Target, 3-hydroxyacyl-[acyl-carrier-protein] dehydratase FabZ from Fusobacterium nucleatum subsp. nucleatum: MLDILEIMKRIPHRYPFLLVDRILEMDKEAQIIKGKKNVTMNEEFFNGHFPGHPIMPGVLIIEGMAQCLGVMVMENFPGKVPYFAAIENAKFKNPVKPGDTLIYDVKVDKVKRNFVKATGKTYVDDAVVAEASFTFVIADM

Starting design, a 63-residue minibinder: GSSPADEFNNDFDFLQAIHLFTYARANKEKRDKYMKKIKKIAKKLKKKGLYSFYRILKALLKS

Backbone model:
């Protein structure tokens, strides 16, 4: 289990778009990582999304899954950063609201040189709220 | 279903802008280049009618 200070050592993301609060499980042999984020009314992205009806933008749920993956994989690429190359098969099954706790569940599908392909699902109360596959390219800043 | 999830505007451009902002804060040498790209993305999002995302990027550009 990794706390926020350990997460901040591994990925460069910071306020207001550091979207992983804790790592719950990391298995480097199976290449699976689980993390969590508490979603609060104080999130910057609830300004305007939507007035009187706060719903977390779906693309930021995908970003949270990707940051969670980065905590596991970026130690193998010191001094480098991830860039999105592709997002595929994104589905958003239930809205995410203030008071929800997101559980990110992400696995690496393939690593080839500096490309990482992964698939993730995100849960609230054991129900899938989002899923996607995505590809990072890891390169210099 | 996937339809309501699709309506949350799964926009790759916005994710790219969030990453560019993160890297602009970490790399002063490339900050101006990344901020210019974020500005272009913000205009594109506004043209698409994605005003909440545009507003978020506009606030980031002021910081």
């Amino acid at each position: 289990m990794l706390d926020i200070l350990e997460i901040m050592k591994r990925i460069p993301h910071r306020y207001p778009f550091l979207l992983v609060d804790r790592i719950l499980e990391m298995d480097k042999e199976a290449q699976i990582i689980k993390g969590k984020k508490n979603v609060t009314m104080n999130e910057e992205f609830f300004n305007g999304h939507f007035p009187g009806h706060p719903i977390m933008p779906g693309v930021l749920i995908i970003e949270g899954m990707a940051q969670c993956l980065g905590v596991m994989v970026m130690e193998n690429f010191p001094g480098k950063v991830p860039y999105f190359a592709a997002i595929e098969n994104a589905k958003f099954k239930n809205p995410v609201k203030p008071g929800d706790t997101l559980i990110y569940d992400v696995k690496v599908d393939k690593v080839k040189r500096n490309f990482v392909k992964a698939t993730g699902k995100t849960y609230v109360d054991d129900a899938v709220v989002a899923e996607a596959s995505f590809t990072f390219v890891i390169a210099d800043m | 279903g996937s339809s309501p999830a699709d309506e949350f505007n799964n926009d790759f451009d916005f994710l790219q802008a969030i990453h560019l902002f993160t890297y602009a804060r970490a790399n002063k040498e490339k900050r101006d280049k990344y901020m210019k790209k974020i500005k272009k993305i913000a205009k594109k999002l506004k043209k698409k009618g994605l005003y909440s995302f545009y507003r978020i990027l506009k606030a980031l550009l002021k910081s």

The site on FabZ comprised a strand from Val81 to Glu88, the adjoining loop bearing Phe92, a helix carrying Val59 and Glu63, and loops around Phe17 and His49. Helix 1 of the starting binder lay across most of this largely nonpolar surface, while helix 3 covered the region around target Phe17, Phe45 and His49. All structures were modelled, and the effects on binding are predictions that have not been tested by experiment.

The mutant N10S/F12A/H19Y/S52W had about the same predicted affinity as the starting design, which remained the working design. Among the replaced residues, binder Phe12 had covered target residues Phe84 to Ile87, and binder His19 had hydrogen-bonded to target Glu63. The mutant could not be placed reliably, so any offsetting gains and losses remained unknown.

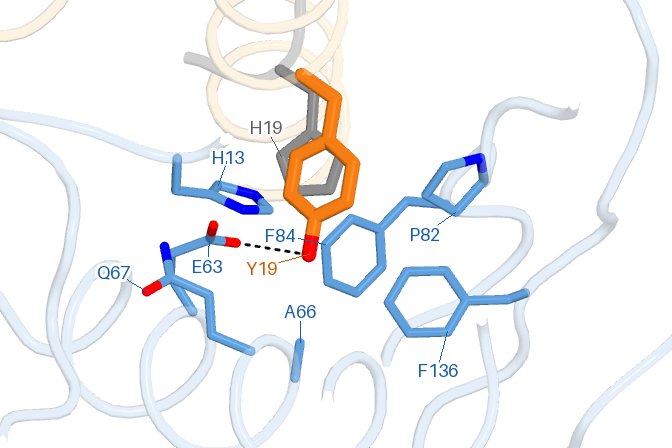
The H19Y change near target His13, Glu63 and Phe84, with the old side chain in gray, the new one in orange and target residues in blue. The close-ups each come from a single predicted structure, whose polar contacts are dashed; the text counts only contacts that most of the models share.

Predicted affinity was slightly lower for F14W/H19W, which was discarded. Binder Phe14 had rested on target Val59 and Leu60, and binder His19 on target Glu63 and Phe84. The larger indole rings may have been difficult to accommodate, although the binding geometry was too uncertain to show this.

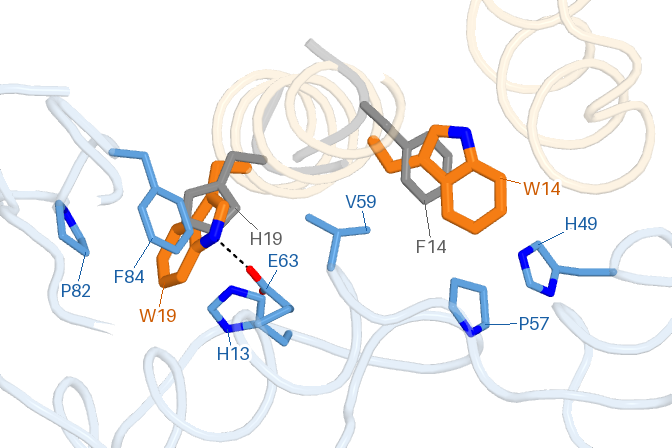
The H19W and F14W changes, with target Val59, Glu63 and Phe84.

A5V/F14I/I18F was slightly inferior by the score and was also set aside. The original side chains had touched target Phe92, Val59 with Leu60, and Phe17, respectively. All the replacements were nonpolar, suggesting that shape mattered as well as hydrophobicity, but no dependable complex was obtained.

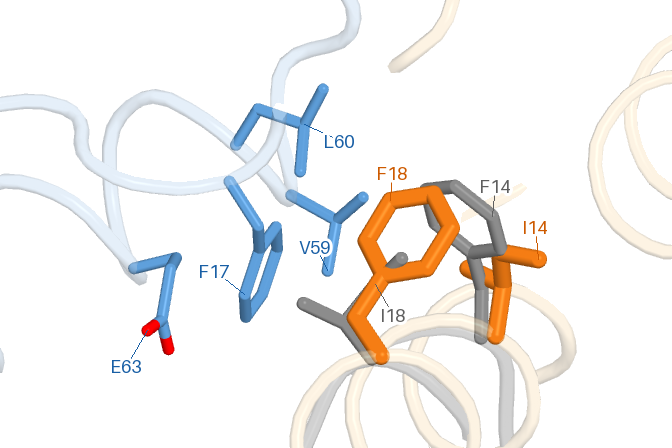
The I18F and F14I changes, with target Phe17, Val59 and Leu60.

F8Y left predicted affinity essentially unchanged and was not kept. Binder Phe8 had lain against target Ile55, Phe92 and Pro95, and the tyrosine exchanged Ile55 for Asn94. Binder Glu7 gained a backbone hydrogen bond with target Gly58, while binder Leu15 lost target Val59, so contacts shifted without apparent net benefit.

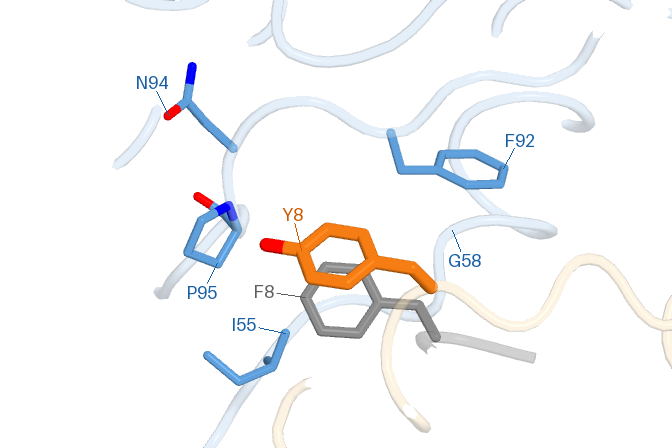
The F8Y change, with target Ile55, Phe92, Asn94 and Pro95.

H19V/K30M/R55S was comparable by the score, and the starting design stayed in place. Binder Val19 still met target Phe84 but could not hydrogen-bond to target Glu63. Binder Met30 lost the lysine's bond to the target Met141 backbone, and binder Ser55 made no lasting contact. New packing elsewhere, including binder Phe21 on target Phe17, may have compensated.

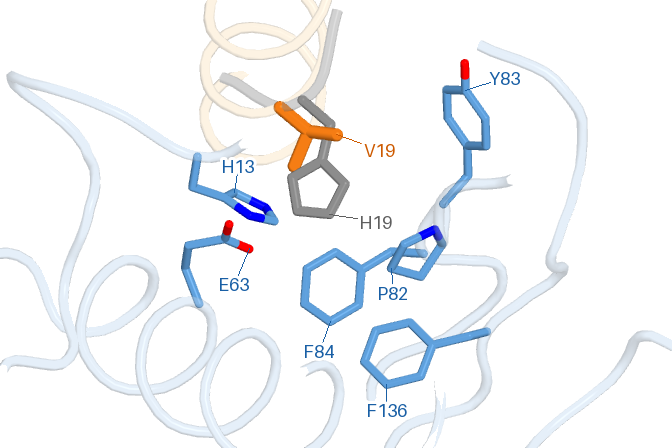
The H19V change, with target Glu63, Pro82 and Phe84.

With H19Y alone, the modelled interface improved slightly, and this mutant became the working design. Binder Tyr19 preserved the hydrogen bond to target Glu63 and the packing on Phe84, and additionally reached target His13 and Pro82. The longer aromatic side chain probably filled this recess more fully while still offering a donor to the carboxylate.

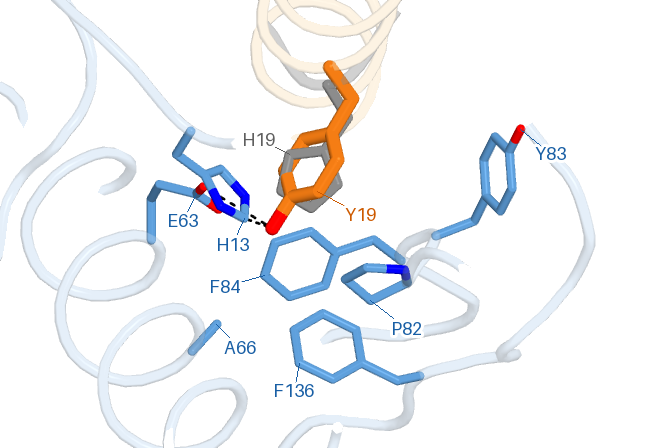
The H19Y change, with target His13, Glu63, Pro82 and Phe84.

A5V/F14A/Q16Y/Y19F gave a far lower predicted affinity and was rejected. It removed the binder ring that lay on target Val59 and Leu60, the amide bonded to the target Phe84 backbone, and the hydroxyl bonded to target Glu63. Any of these losses could have contributed, and the mutant had no reliable placement to help distinguish them.

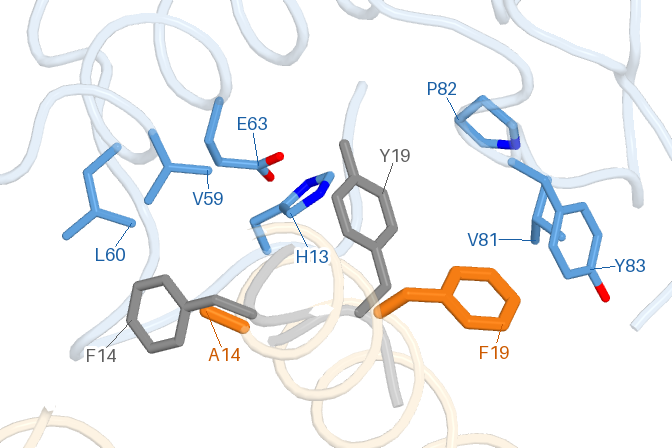
The Y19F and F14A changes, with target Val59, Leu60 and Glu63.

The modelled interface deteriorated with F8Y/Y23M, and neither change was retained. In the working design, Phe8 contacted target Ile87, Ala90 and Phe92. Binder Tyr23 lay against target Val81, Tyr83 and Met141 and hydrogen-bonded to the Pro82 backbone. Since F8Y had been neutral earlier, losing Tyr23 was the likelier cause, although the background differed and the new contacts were unresolved.

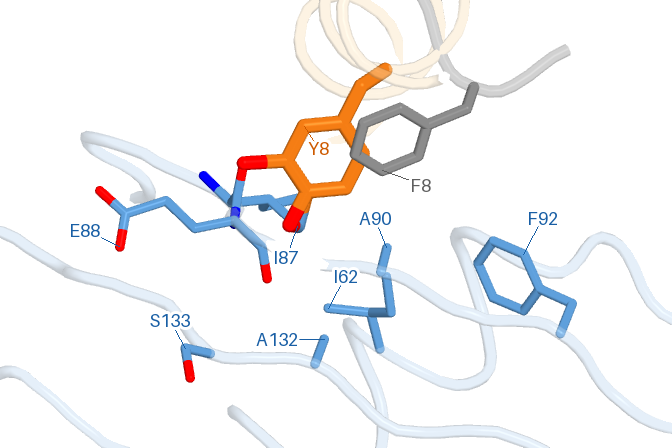
The F8Y change, with target Ile87, Ala90 and Phe92.

F8Y/L20Y/F21W/S52W was superior by the score and became the working design. Binder Tyr8 hydrogen-bonded to the target Ala90 backbone, while binder Tyr20 and Trp21 engaged target Tyr83 and Pro16, respectively, from previously underused positions. Where binder Ser52 had touched target His49 and Phe50, tryptophan spread over target Phe45, Gly48, His49 and Pro57 and bonded to the Asn47 backbone. Broader aromatic coverage plausibly helped, but this mutant isolated no single change.

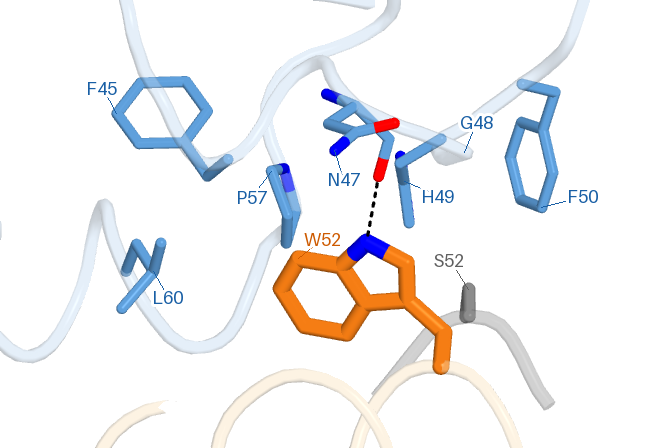
The S52W change, with target Phe45, Asn47, Gly48, His49 and Pro57.

Predicted affinity was higher again with E7W/D11A/Q16N, and all three changes were carried forward. Binder Glu7 had lacked a stable partner, whereas Trp7 lay on target Ile62, Ala90 and Phe92. Binder Ala11 stayed beside target Val59 without the aspartate's charge, and binder Asn16 hydrogen-bonded to the backbone of target Phe84, which glutamine had only grazed in the preceding design. Together, the changes appeared to match helix 1 better to a nonpolar surface edged by exposed backbone.

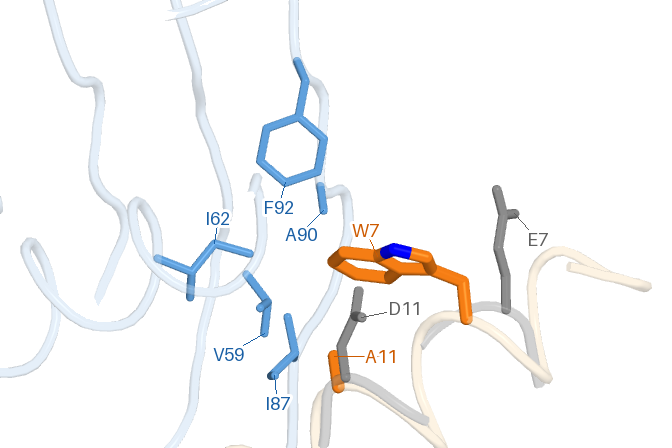
The E7W and D11A changes, with target Val59, Ile62, Ala90 and Phe92.

T22Y made no appreciable difference to predicted affinity, so threonine was retained. The tyrosine traded target Pro12 for His13, Arg14 and Phe17, bonding to the Arg14 backbone. However, binder Ala11 and Leu60 lost contact with target Val59 and Phe17, respectively, which may have cancelled the local gain.

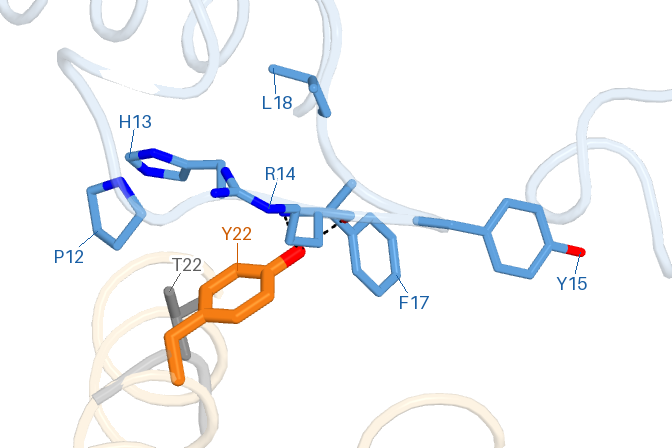
The T22Y change, with target Pro12, His13, Arg14 and Phe17.

The reversion W52S was far inferior by the score and was rejected. Serine touched only target His49 and Phe50, giving up the packing on Phe45, Gly48 and Pro57 and the hydrogen bonds to the Phe45 and Asn47 backbones. Binder Asn27 and Lys30 also lost their packing on target Met141. This single change supported an anchoring role for binder Trp52 in this design.

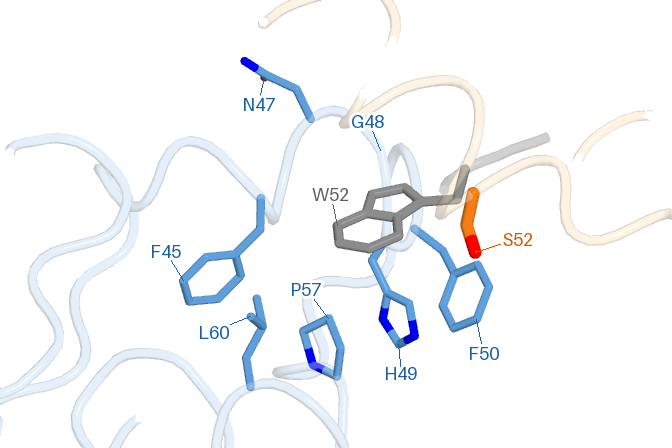
The W52S change, with target Phe45, Asn47, His49 and Phe50.

F12I/Y34W improved the modelled interface and became the working design. Binder Phe12 had contacted target Phe84 and Ala85, whereas Ile12 reached target Phe84, Ala86 and Ile87. Binder Trp34, in helix 2, met target Met141 as the tyrosine had. The branched isoleucine may have fitted the strand more closely, although the changes were not separated here.

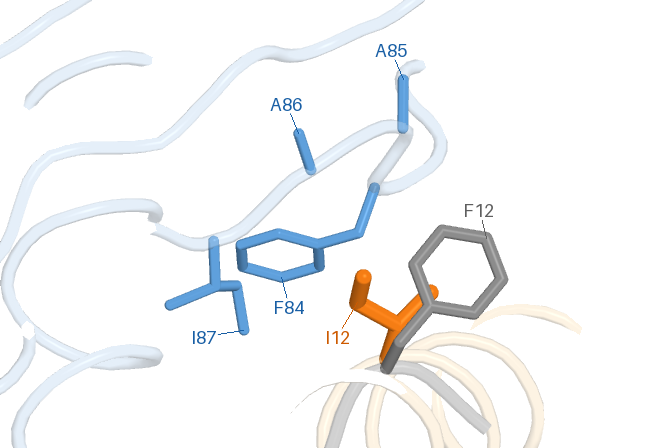
The F12I change, with target Phe84, Ala85, Ala86 and Ile87.

For A11V/L15M/I18Y/Y19V, predicted affinity was much lower, and the working design stood. The changes altered the middle of helix 1, where Leu15 had met target Val59, Glu63 and Phe84, binder Ile18 had touched target Phe17, and binder Tyr19 had bonded to target Glu63. No trustworthy binding geometry emerged. Valine at position 19 had been tolerated in an earlier combination, so it could not simply be blamed.

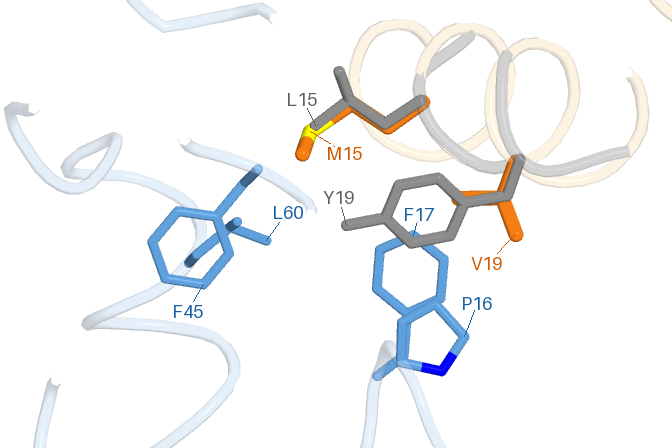
The Y19V and L15M changes, with the old binder overlaid on the new pose and target Pro16, Phe17, Phe45 and Leu60 drawn.

Y19H was level with the working design by the score and was not adopted. Histidine kept the hydrogen bond to target Glu63 and the contact with Phe84, lost His13 and Tyr83, and gained Phe136. It also bonded to the target Pro82 backbone, as binder Tyr23 ceased to do. Either aromatic donor thus seemed adequate, consistent with the small size of tyrosine's earlier advantage.

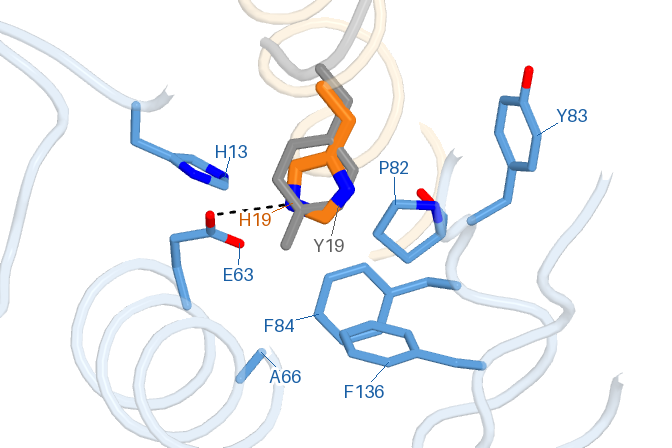
The Y19H change, with target Glu63, Pro82, Phe84 and Phe136.

The modelled interface neither improved nor deteriorated appreciably with Y8A/I12V/W52E, which was not carried forward. Binder Ala8 kept only target Ile87, binder Val12 preserved the isoleucine's partners, and binder Glu52 touched only target Gly48 and His49. Hydrogen bonds from binder positions 8 and 52 to the target backbone disappeared. The contacts did not explain this tolerance, particularly after W52S, but tryptophan was evidently not required in every context.

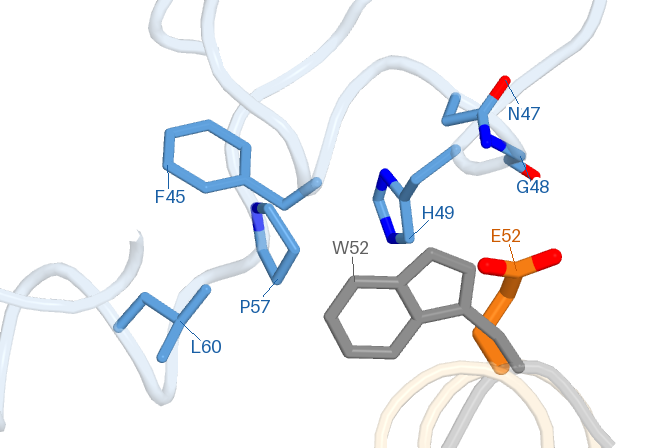
The W52E change, with target Phe45, Asn47, Gly48 and His49.

A11I/N16Q/R55Q caused the modelled interface to deteriorate sharply and was discarded. Binder Gln55 lost the arginine's salt bridge to target Glu44 and its bond to the Asn47 backbone, while binder Gln16 maintained the bond to target Phe84. Binder Ile11 settled on target Val59 and Ile87, but binder Trp7 lost target Ile62, Ala90 and Phe92. Crowding of Trp7 from one helical turn away, loss of the charge pair, or both could have been responsible.

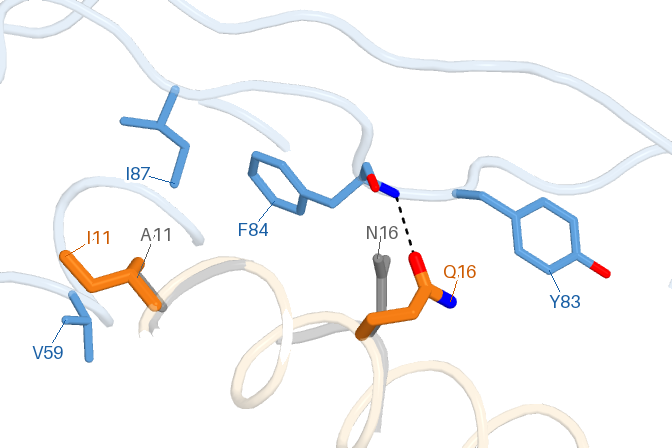
The N16Q and A11I changes, with target Val59, Tyr83, Phe84 and Ile87.

W34Y/A59R had a similar predicted affinity to the working design, which was retained. Binder Tyr34 only brushed target Tyr83 and Met141, where tryptophan had rested on Met141. Binder Arg59, unlike the unengaged alanine, formed a salt bridge with target Glu44, but binder Arg55 lost its own. One charge pair apparently substituted for another.

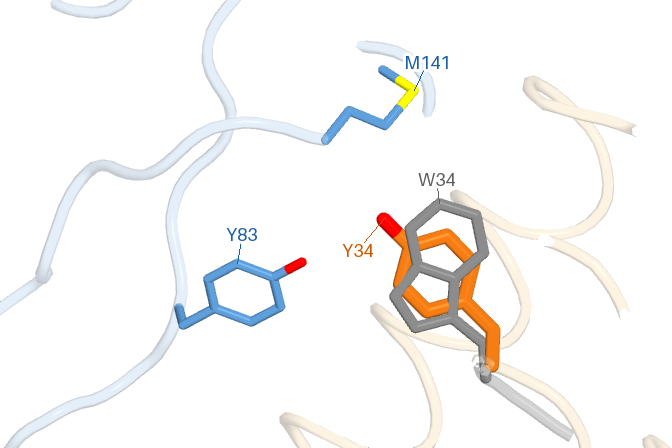
The W34Y change, with target Tyr83 and Met141.

The best design overall was the one reached with F12I/Y34W. It carried E7W/F8Y/D11A/F12I/Q16N/H19Y/L20Y/F21W/Y34W/S52W relative to the start, had a far higher predicted affinity, and formed a confidently modelled interface.

Final design: GSSPADWYNNAIDFLNAIYYWTYARANKEKRDKWMKKIKKIAKKLKKKGLYWFYRILKALLKS

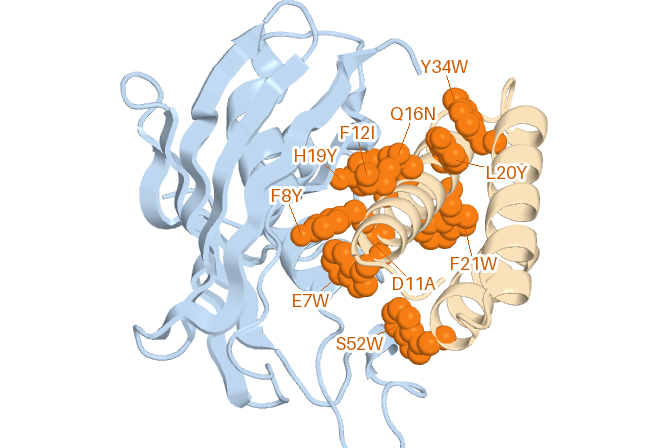
The final complex, with the target in pale blue, the binder in pale orange and side chains differing from the start as orange spheres.

The predictions favored a binder whose first helix presented a broad nonpolar face with well-placed hydrogen-bonding groups. Binder Trp7 covered target Ile62, Ala90 and Phe92, a branched aliphatic residue at position 12 followed the target strand, and binder Phe14, Leu15 and Ile18 covered target Val59 and Phe17. Tyrosine or histidine at position 19 suited target Glu63, while binder Asn16 and Tyr23 bonded to the strand's backbone. Binder Tyr8, Tyr20, Trp21 and Trp34 extended the coverage, although their benefits, like several others, appeared only in combinations.

On helix 3, the predictions favored Trp52 against the target segment from Phe45 to His49, with an arginine within reach of target Glu44. They most directly disfavored serine in place of Trp52. They also argued against combinations that stripped aromatic side chains from positions 14 or 23, reshaped the middle of helix 1 all at once, or enlarged position 11 while removing Arg55.